Target, an ArsR-family DNA-binding transcriptional regulator from Clostridiales Family XVII. Incertae Sedis: MAEKTTETYALWADFWQALSHPIRLRVLETLRQHGELNVGQLVDRVGIGQGHLSNHLACLKNCGLVTTEAQGRYVYYRMADDRVPALLDLGEAIFSDHWAGVATCAVVSRPAVPNRE

Starting minibinder, 92 residues: SPQNDAEFAELHEEMQELEREMNEFARENPGMREELALIWQELNAVEALHEYAMLDDDDDDDEEDRRHIREIRRLLREVRRRFRRLQRKARQ

A model of the two together, with the target as the first chain:
């Protein structure tokens, strides 16, 4: 295996960033429960505005976590890969074992307010 | 209308094909990923408009659908033109 470059680590971190938002986690869990849903159905279940949801869906899709299919005039979303549910399960298991540490971590427990760049 | 529905589905497939082409380009041209990302953001905006056009249940009005279809096609052509320009630059 070739050693990973700095650029590769940055892209890998960006991939993980796709999972680091409560709304995107809710979208993934909703799709896990229901299989396929169009945007209107996701708006109803997740409870945020369509514009905001479309941005989160684009993020998930761009990172390979969800995929789309047209069925008639509507576009349906689903989990892109059988490995995505397993990834979520493993992450949840680790999180649950370290609940208190996660809740007290300054970087993780703060809202995503960027420091001066 | 069935014609408008078919056009919305066709536009979705065109955008998916463009995504596949852009992903292949990014793999072949790692040094151009930042320039590609700007074009990709434009494509995501077109995709959002496409989703918006399909969400509006109160107006299954054929004229409004045709208006959205025309605007989506126009924007998609601009994204394709920018992508083709980037592809030509990569061959330098």
């Amino acid at each position: 295996m070739a050693e990973k470059t700095t650029e590769t680590y940055a892209l890998w971190a960006d991939f993980w960033q796709a999972l680091s938002h409560p709304i995107r986690l809710r979208v993934l869990e909703t799709l896990r429960q229901h299989g396929e849903l169009n945007v209107g159905q996701l708006v109803d279940r997740v409870g945020i505005g369509q514009g905001h949801l479309s941005n989160h869906l684009a993020c998930l899709k761009n990172c390979g976590l969800v995929t789309t299919e047209a069925q008639g005039r509507y576009v349906y979303y689903r989990m892109a890969d059988d490995r995505v549910p397993a990834l979520l399960d493993l992450g949840e298991a680790i999180f649950s074992d370290h609940w208190a540490g996660v809740a007290t971590c300054a970087v993780v427990s703060r809202p995503a307010v960027p420091n001066r760049e | 209308s069935p014609q408008n529905d078919a056009e919305f589905a066709e536009l979705h497939e065109e955008m998916q094909e463009l995504e596949r082409e852009m992903n292949e380009f990014a793999r072949e041209n790692p040094g151009m990923r930042e320039e590609l990302a700007l074009i990709w953001q434009e494509l995501n905006a077109v995709e959002a408009l496409h989703e918006y056009a399909m969400l509006d249940d109160d107006d299954d009005d054929d004229e409004e659908d045709r208006r959205h279809i025309r605007e989506i096609r126009r924007l998609l052509r601009e994204v394709r033109r920018r992508f083709r320009r980037l592809q030509r630059k990569a061959r330098q």

The site spanned target helices (Val39, Gln50, Ser54, Ala58, Lys61, Asn62) and two target strands with their connecting loop (Thr68 to Tyr77). The binder met it mainly through helices 1 and 2. All structures were computed, and every statement about binding came from prediction, not measurement. Each trial modified the best design so far, the incumbent, and was compared with it. Residues are the binder's unless assigned to the target.

Trial 1, p.Gln16Asn/p.Leu55Lys, altered a hydrogen-bond partner of target Lys61 and a leucine resting against target Gln50. The variant ranked lower. It could not be placed reliably, leaving the responsible replacement unknown.

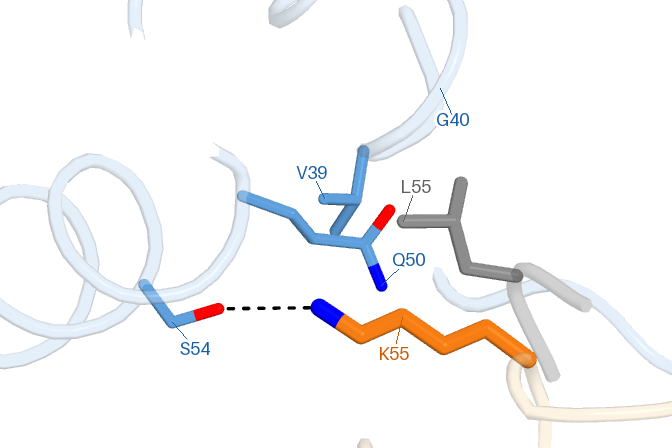
Replacement p.Leu55Lys (old side chain gray, new orange) with target Val39, Gly40, Gln50 and Ser54 (blue). Here and below, any dashes link polar atoms that lie close in one sampled model; some don't hold up in repeat predictions, and the text doesn't count them.

Trial 2, p.His50Trp, enlarged a helix 2 residue that grazed target Val75. It was predicted to destabilize the complex. Crowding by the indole was plausible, but no dependable pose supported this.

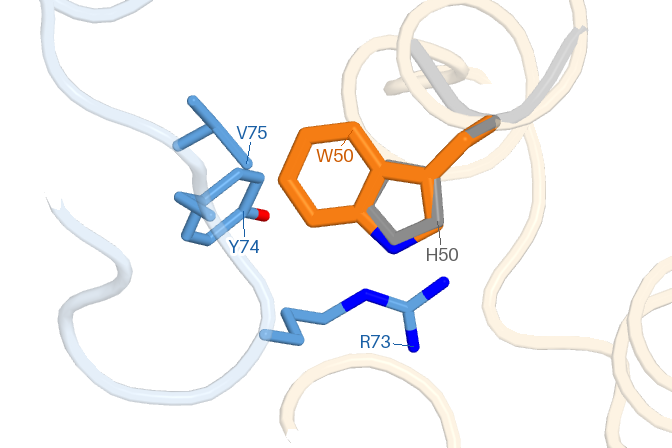
Replacement p.His50Trp, laid onto the earlier pose, with target Arg73, Tyr74 and Val75.

Trial 3 combined p.Gln16Arg/p.Glu51Asp. Gln16 had bonded to target Lys61, while Glu51 lay against target Val39 and hydrogen-bonded to target Ser54 and Tyr77. The ranking hardly moved, and the incumbent stayed. The uncertain geometry offered no explanation.

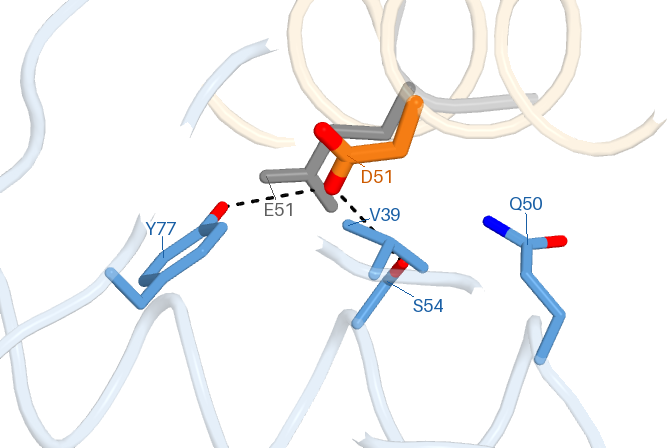
Replacement p.Glu51Asp with target Val39, Ser54 and Tyr77.

In trial 4, p.Ala9Arg/p.Asp65Val changed an alanine brushing target Ala70 and Gly72 and a helix 3 aspartate salt-bridged to target Arg73. The pair underperformed in silico. No reliable pose emerged, although making the binder more positive near that arginine may have been unfavorable.

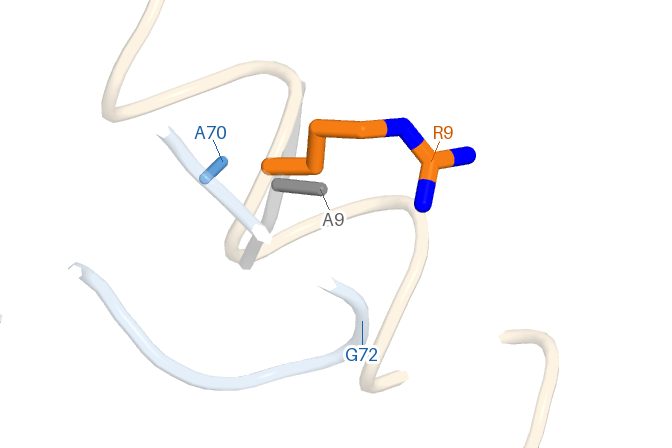
Replacement p.Ala9Arg with target Ala70 and Gly72.

Trial 5, p.Glu51Asn/p.Met54Gly, shortened two helix 2 residues: Glu51, which contacted target Val39, Ser54 and Tyr77, and Met54, which lay across target Arg73, Tyr74 and Val75. The variant ranked far higher and became the incumbent. Asn51 retained target Val39 and Ser54, while Gly54 made little contact. The Ala53 backbone gained a hydrogen bond to target Arg73, and Asp5 reached target Gly72, suggesting that less bulk let the target loop settle closer.

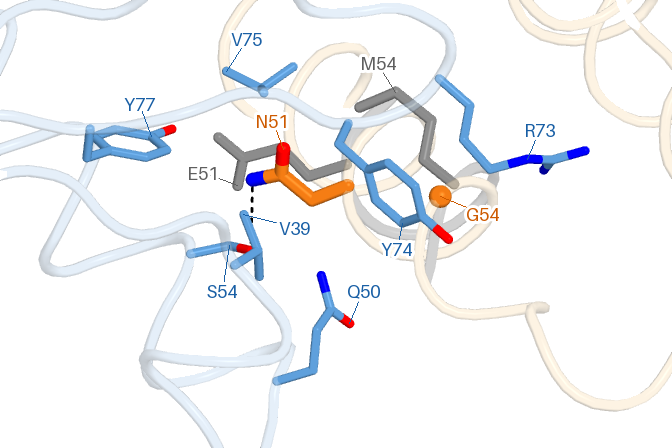
Replacements p.Glu51Asn/p.Met54Gly with target Val39, Ser54, Arg73, Tyr74 and Tyr77.

Trial 6, p.Trp40Gln, exchanged a helix 2 ring that leaned on target Asn62. It outperformed the incumbent in silico and was kept. Gln40 preserved the contact and added a hydrogen bond, probably because a flexible amide pairs readily with another amide.

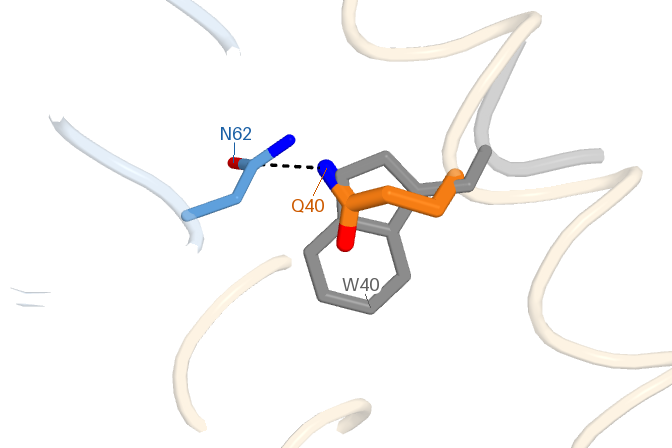
Replacement p.Trp40Gln with target Asn62.

Trial 7, p.Asn51Glu, restored glutamate where asparagine touched target Val39 and bonded to target Ser54. The result was roughly a tie, so Asn51 remained. Glu51 contacted target Val39 and Val75 and bonded to target Tyr77, but Ala48 and Leu55 lost target Gln50. These changes may have offset each other.

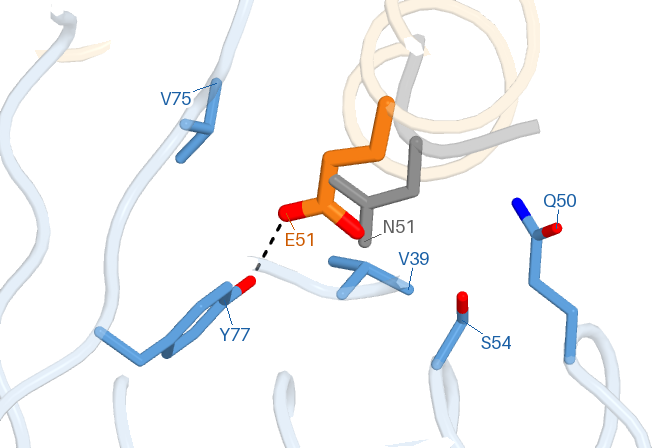
Replacement p.Asn51Glu with target Val39, Gln50, Ser54, Val75 and Tyr77.

Trial 8 introduced p.Ala48Gln/p.Asn51Ile. The Ala48 backbone had hydrogen-bonded to target Gln50, and Asn51 to target Ser54. The pair was predicted to destabilize the complex greatly. Both bonds disappeared, Gln48 only skimmed the target, and Ile51 met target Val39 and Val75. Gln40 also lost target Asn62 and Asn44 lost target Ala58, suggesting that helix 2 had shifted.

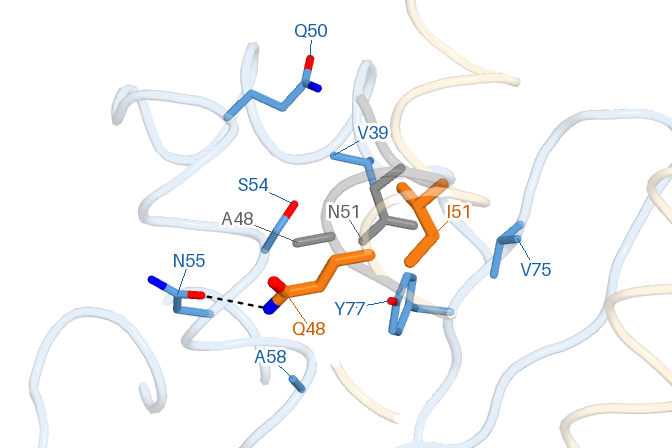
Replacements p.Ala48Gln/p.Asn51Ile with target Val39, Gln50, Ser54 and Ala58.

Trial 9, p.Asp5Trp/p.Asn51Thr, changed a salt-bridge partner of target Arg73 and the amide bonded to target Ser54. It ranked lower. Trp5 still lay against target Gly72 and Arg73, and Thr51 against target Val39, but both polar interactions were gone, as were contacts with target Gln50. Either replacement could have been responsible.

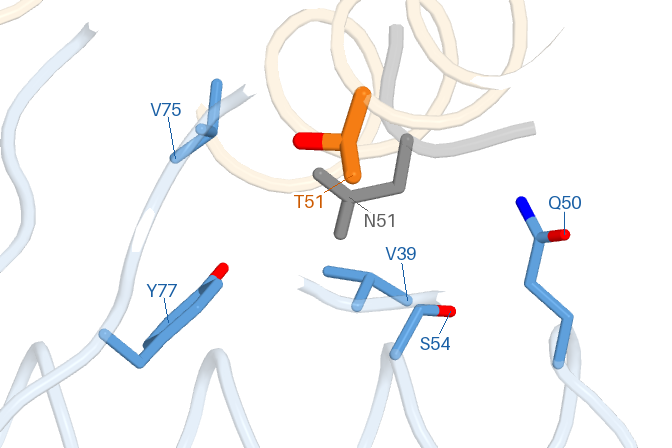
Replacement p.Asn51Thr with target Val39, Gln50 and Ser54.

In trial 10, p.His12Ile replaced a helix 1 histidine that hydrogen-bonded to target Thr68 and covered target Glu69, Ala70 and Val75. The variant underperformed by a wide margin in silico. Ile12 reached only target Ala70 and Val75, and Gln16 lost its bond to target Lys61. The flat, polar ring apparently suited these strands better than a branched hydrocarbon.

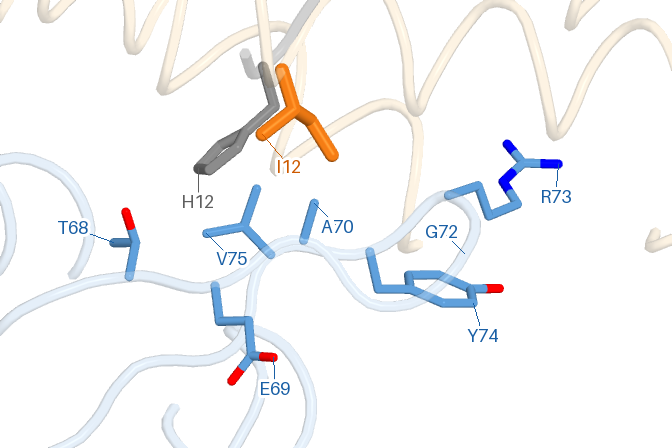
Replacement p.His12Ile with target Thr68, Glu69, Ala70 and Val75.

Trial 11, p.Gly54Met, returned methionine to a position that scarcely met target Arg73 and Tyr74. It ranked lower. Met54 pressed against both, while Asp5 lost target Gly72, as though the side chain held the loop away. Together with trial 7, this pointed to glycine as the more useful replacement in trial 5.

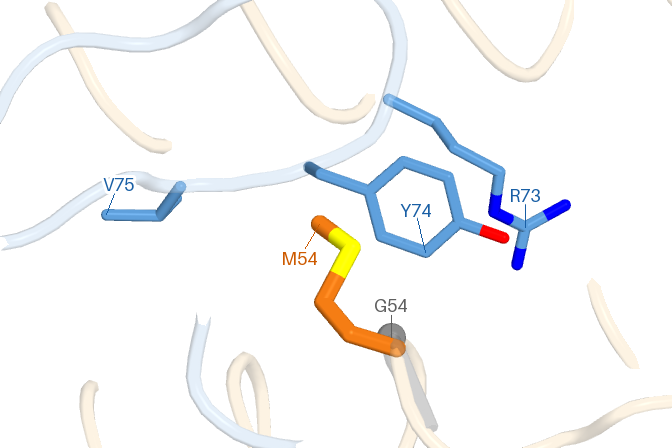
Replacement p.Gly54Met with target Arg73, Tyr74 and Val75.

Trial 12, p.Glu47Tyr/p.Gly54Tyr, substituted aromatic rings for a salt-bridge partner of target Lys61 and the glycine beside target Arg73 and Tyr74. Strong destabilization of the complex was predicted. The binder's placement was uncertain, so a lost charge pair and a crowded loop remained conjectures.

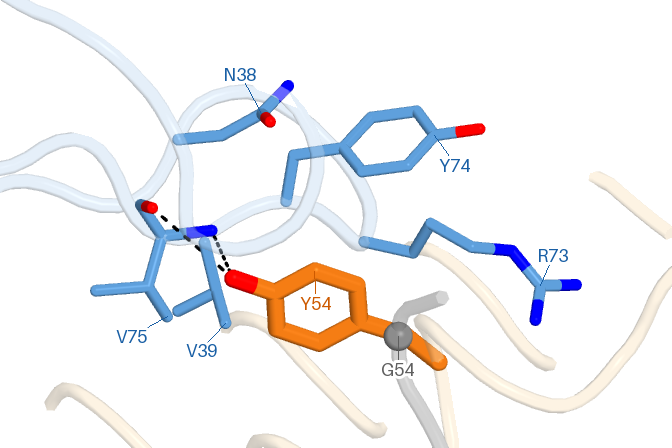
Replacement p.Gly54Tyr with target Val39, Arg73, Tyr74 and Val75.

Trial 13, p.Pro30Arg, changed a loop residue in faint contact with target Glu7. Predicted stability was essentially unchanged, and proline was retained. Arg30 formed a salt bridge with that glutamate, perhaps too exposed to solvent to contribute much.

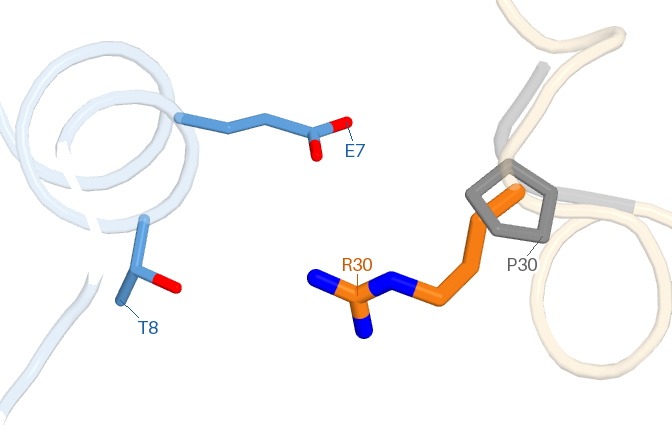
Replacement p.Pro30Arg with target Glu7 and Thr8.

Trial 14, p.Glu19Gln/p.Gly54Met, neutralized a helix 1 salt-bridge partner of target Lys61 and enlarged the glycine near target Arg73 and Tyr74. The design underperformed in silico. Gln19 merely brushed target Asn62, which Gln40 no longer engaged. Met54 met the target loop and Asp5 lost target Gly72, as in trial 11, so methionine alone might have explained the decline.

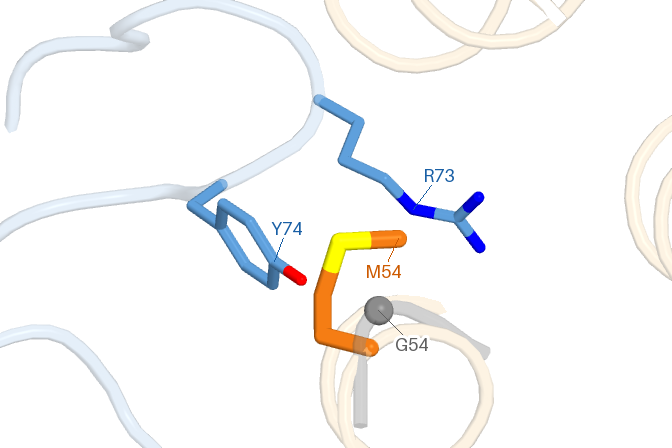
Replacement p.Gly54Met with target Arg73 and Tyr74.

Trial 15, p.Glu19Gln/p.Arg82Lys, altered the same partner of target Lys61 and a helix 3 residue without persistent target contact. It ranked about level and was not adopted. Lys82 also stayed off the target, while the Glu19 salt bridge and the Gln40 contacts were again lost. That bridge seemed dispensable, possibly because Glu47 also paired with target Lys61.

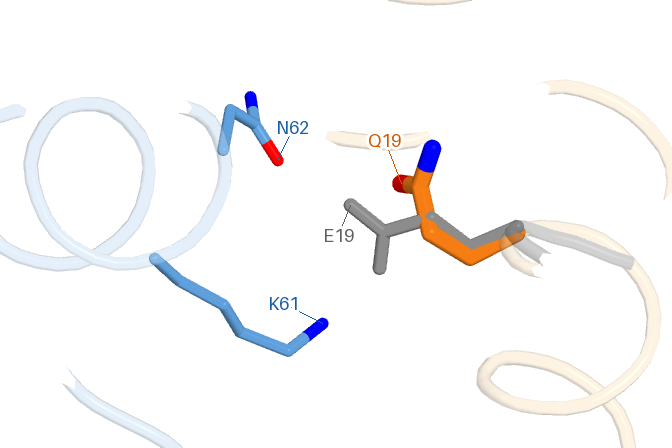
Replacement p.Glu19Gln with target Lys61 and Asn62.

Trial 16, p.Asn51Gln/p.Asp65Glu, added a methylene each to partners of target Ser54 and Arg73, respectively. The variant ranked lower. Glu65 kept its salt bridge, while Gln51 moved to target Val75 and Tyr77. Although Leu55 gained contacts, the backbone bonds from Ala48 to target Gln50 and Ala53 to target Arg73 vanished, suggesting that extra length at one or both positions disturbed the fit.

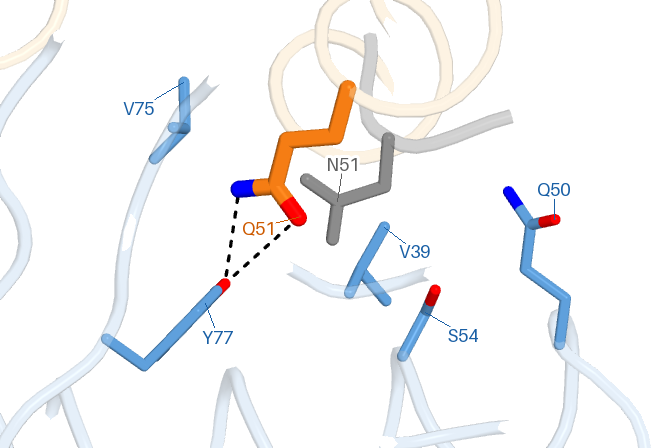
Replacement p.Asn51Gln with target Gln50, Ser54, Val75 and Tyr77.

Trial 17 made p.Asn44Asp/p.Val79Ala. Asn44 in helix 2 had rested on target Ala58 and bonded to target Asn62, whereas Val79 in helix 3 had no lasting target contact. The pair was predicted to stabilize the complex and was kept. Asp44 preserved both contacts, and Ala79 stayed outside the interface. Glu47 and Gln16 gained hydrogen bonds to target Thr68, while Gln16 released target Lys61 and Ala48 released target Gln50. Added negative charge near that lysine may have helped, but neither replacement was tested alone.

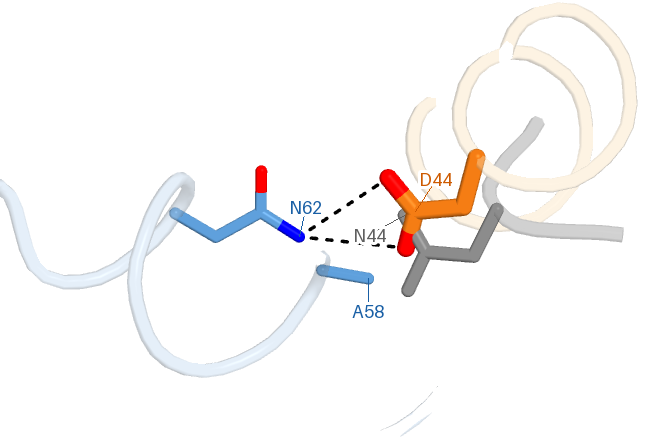
Replacement p.Asn44Asp with target Ala58 and Asn62.

The best design carried p.Trp40Gln/p.Asn44Asp/p.Glu51Asn/p.Met54Gly/p.Val79Ala. It ranked far higher than the start, and its interface was predicted with confidence.

Final sequence: SPQNDAEFAELHEEMQELEREMNEFARENPGMREELALIQQELDAVEALHNYAGLDDDDDDDEEDRRHIREIRRLLREARRRFRRLQRKARQ

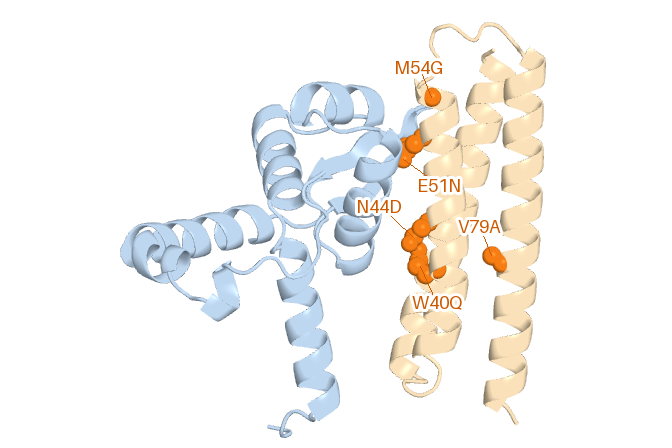
The final complex, with the target pale blue, the binder pale orange and side chains differing from the start as orange spheres.

The predictions favored, most clearly, histidine at position 12 against the target strands and glycine at 54 beside the target loop. Along the target helix bearing Ala58 and Asn62, they favored hydrogen-bonding side chains: Gln40 and, less certainly, Asp44. Position 51 accepted asparagine or glutamate, and Asn51 finally touched target Val39 and bonded to target Tyr77. Acidic residues met the target's basic ones, with Asp5 and Asp65 at target Arg73 and Glu47 and the more expendable Glu19 at target Lys61, though none was changed alone. Phe8 and His50 also lined the target loop, and Leu55 covered target Val39 and Gln50.

The predictions disfavored bulk at 54, tryptophan at 50 and isoleucine at 12. Variants with a β-branched residue at 51, or without the acid at 5, 47 or 65, also ranked lower, though always with a second replacement. An extra peripheral salt bridge brought no clear predicted gain, whereas leaving room for the target loop apparently did.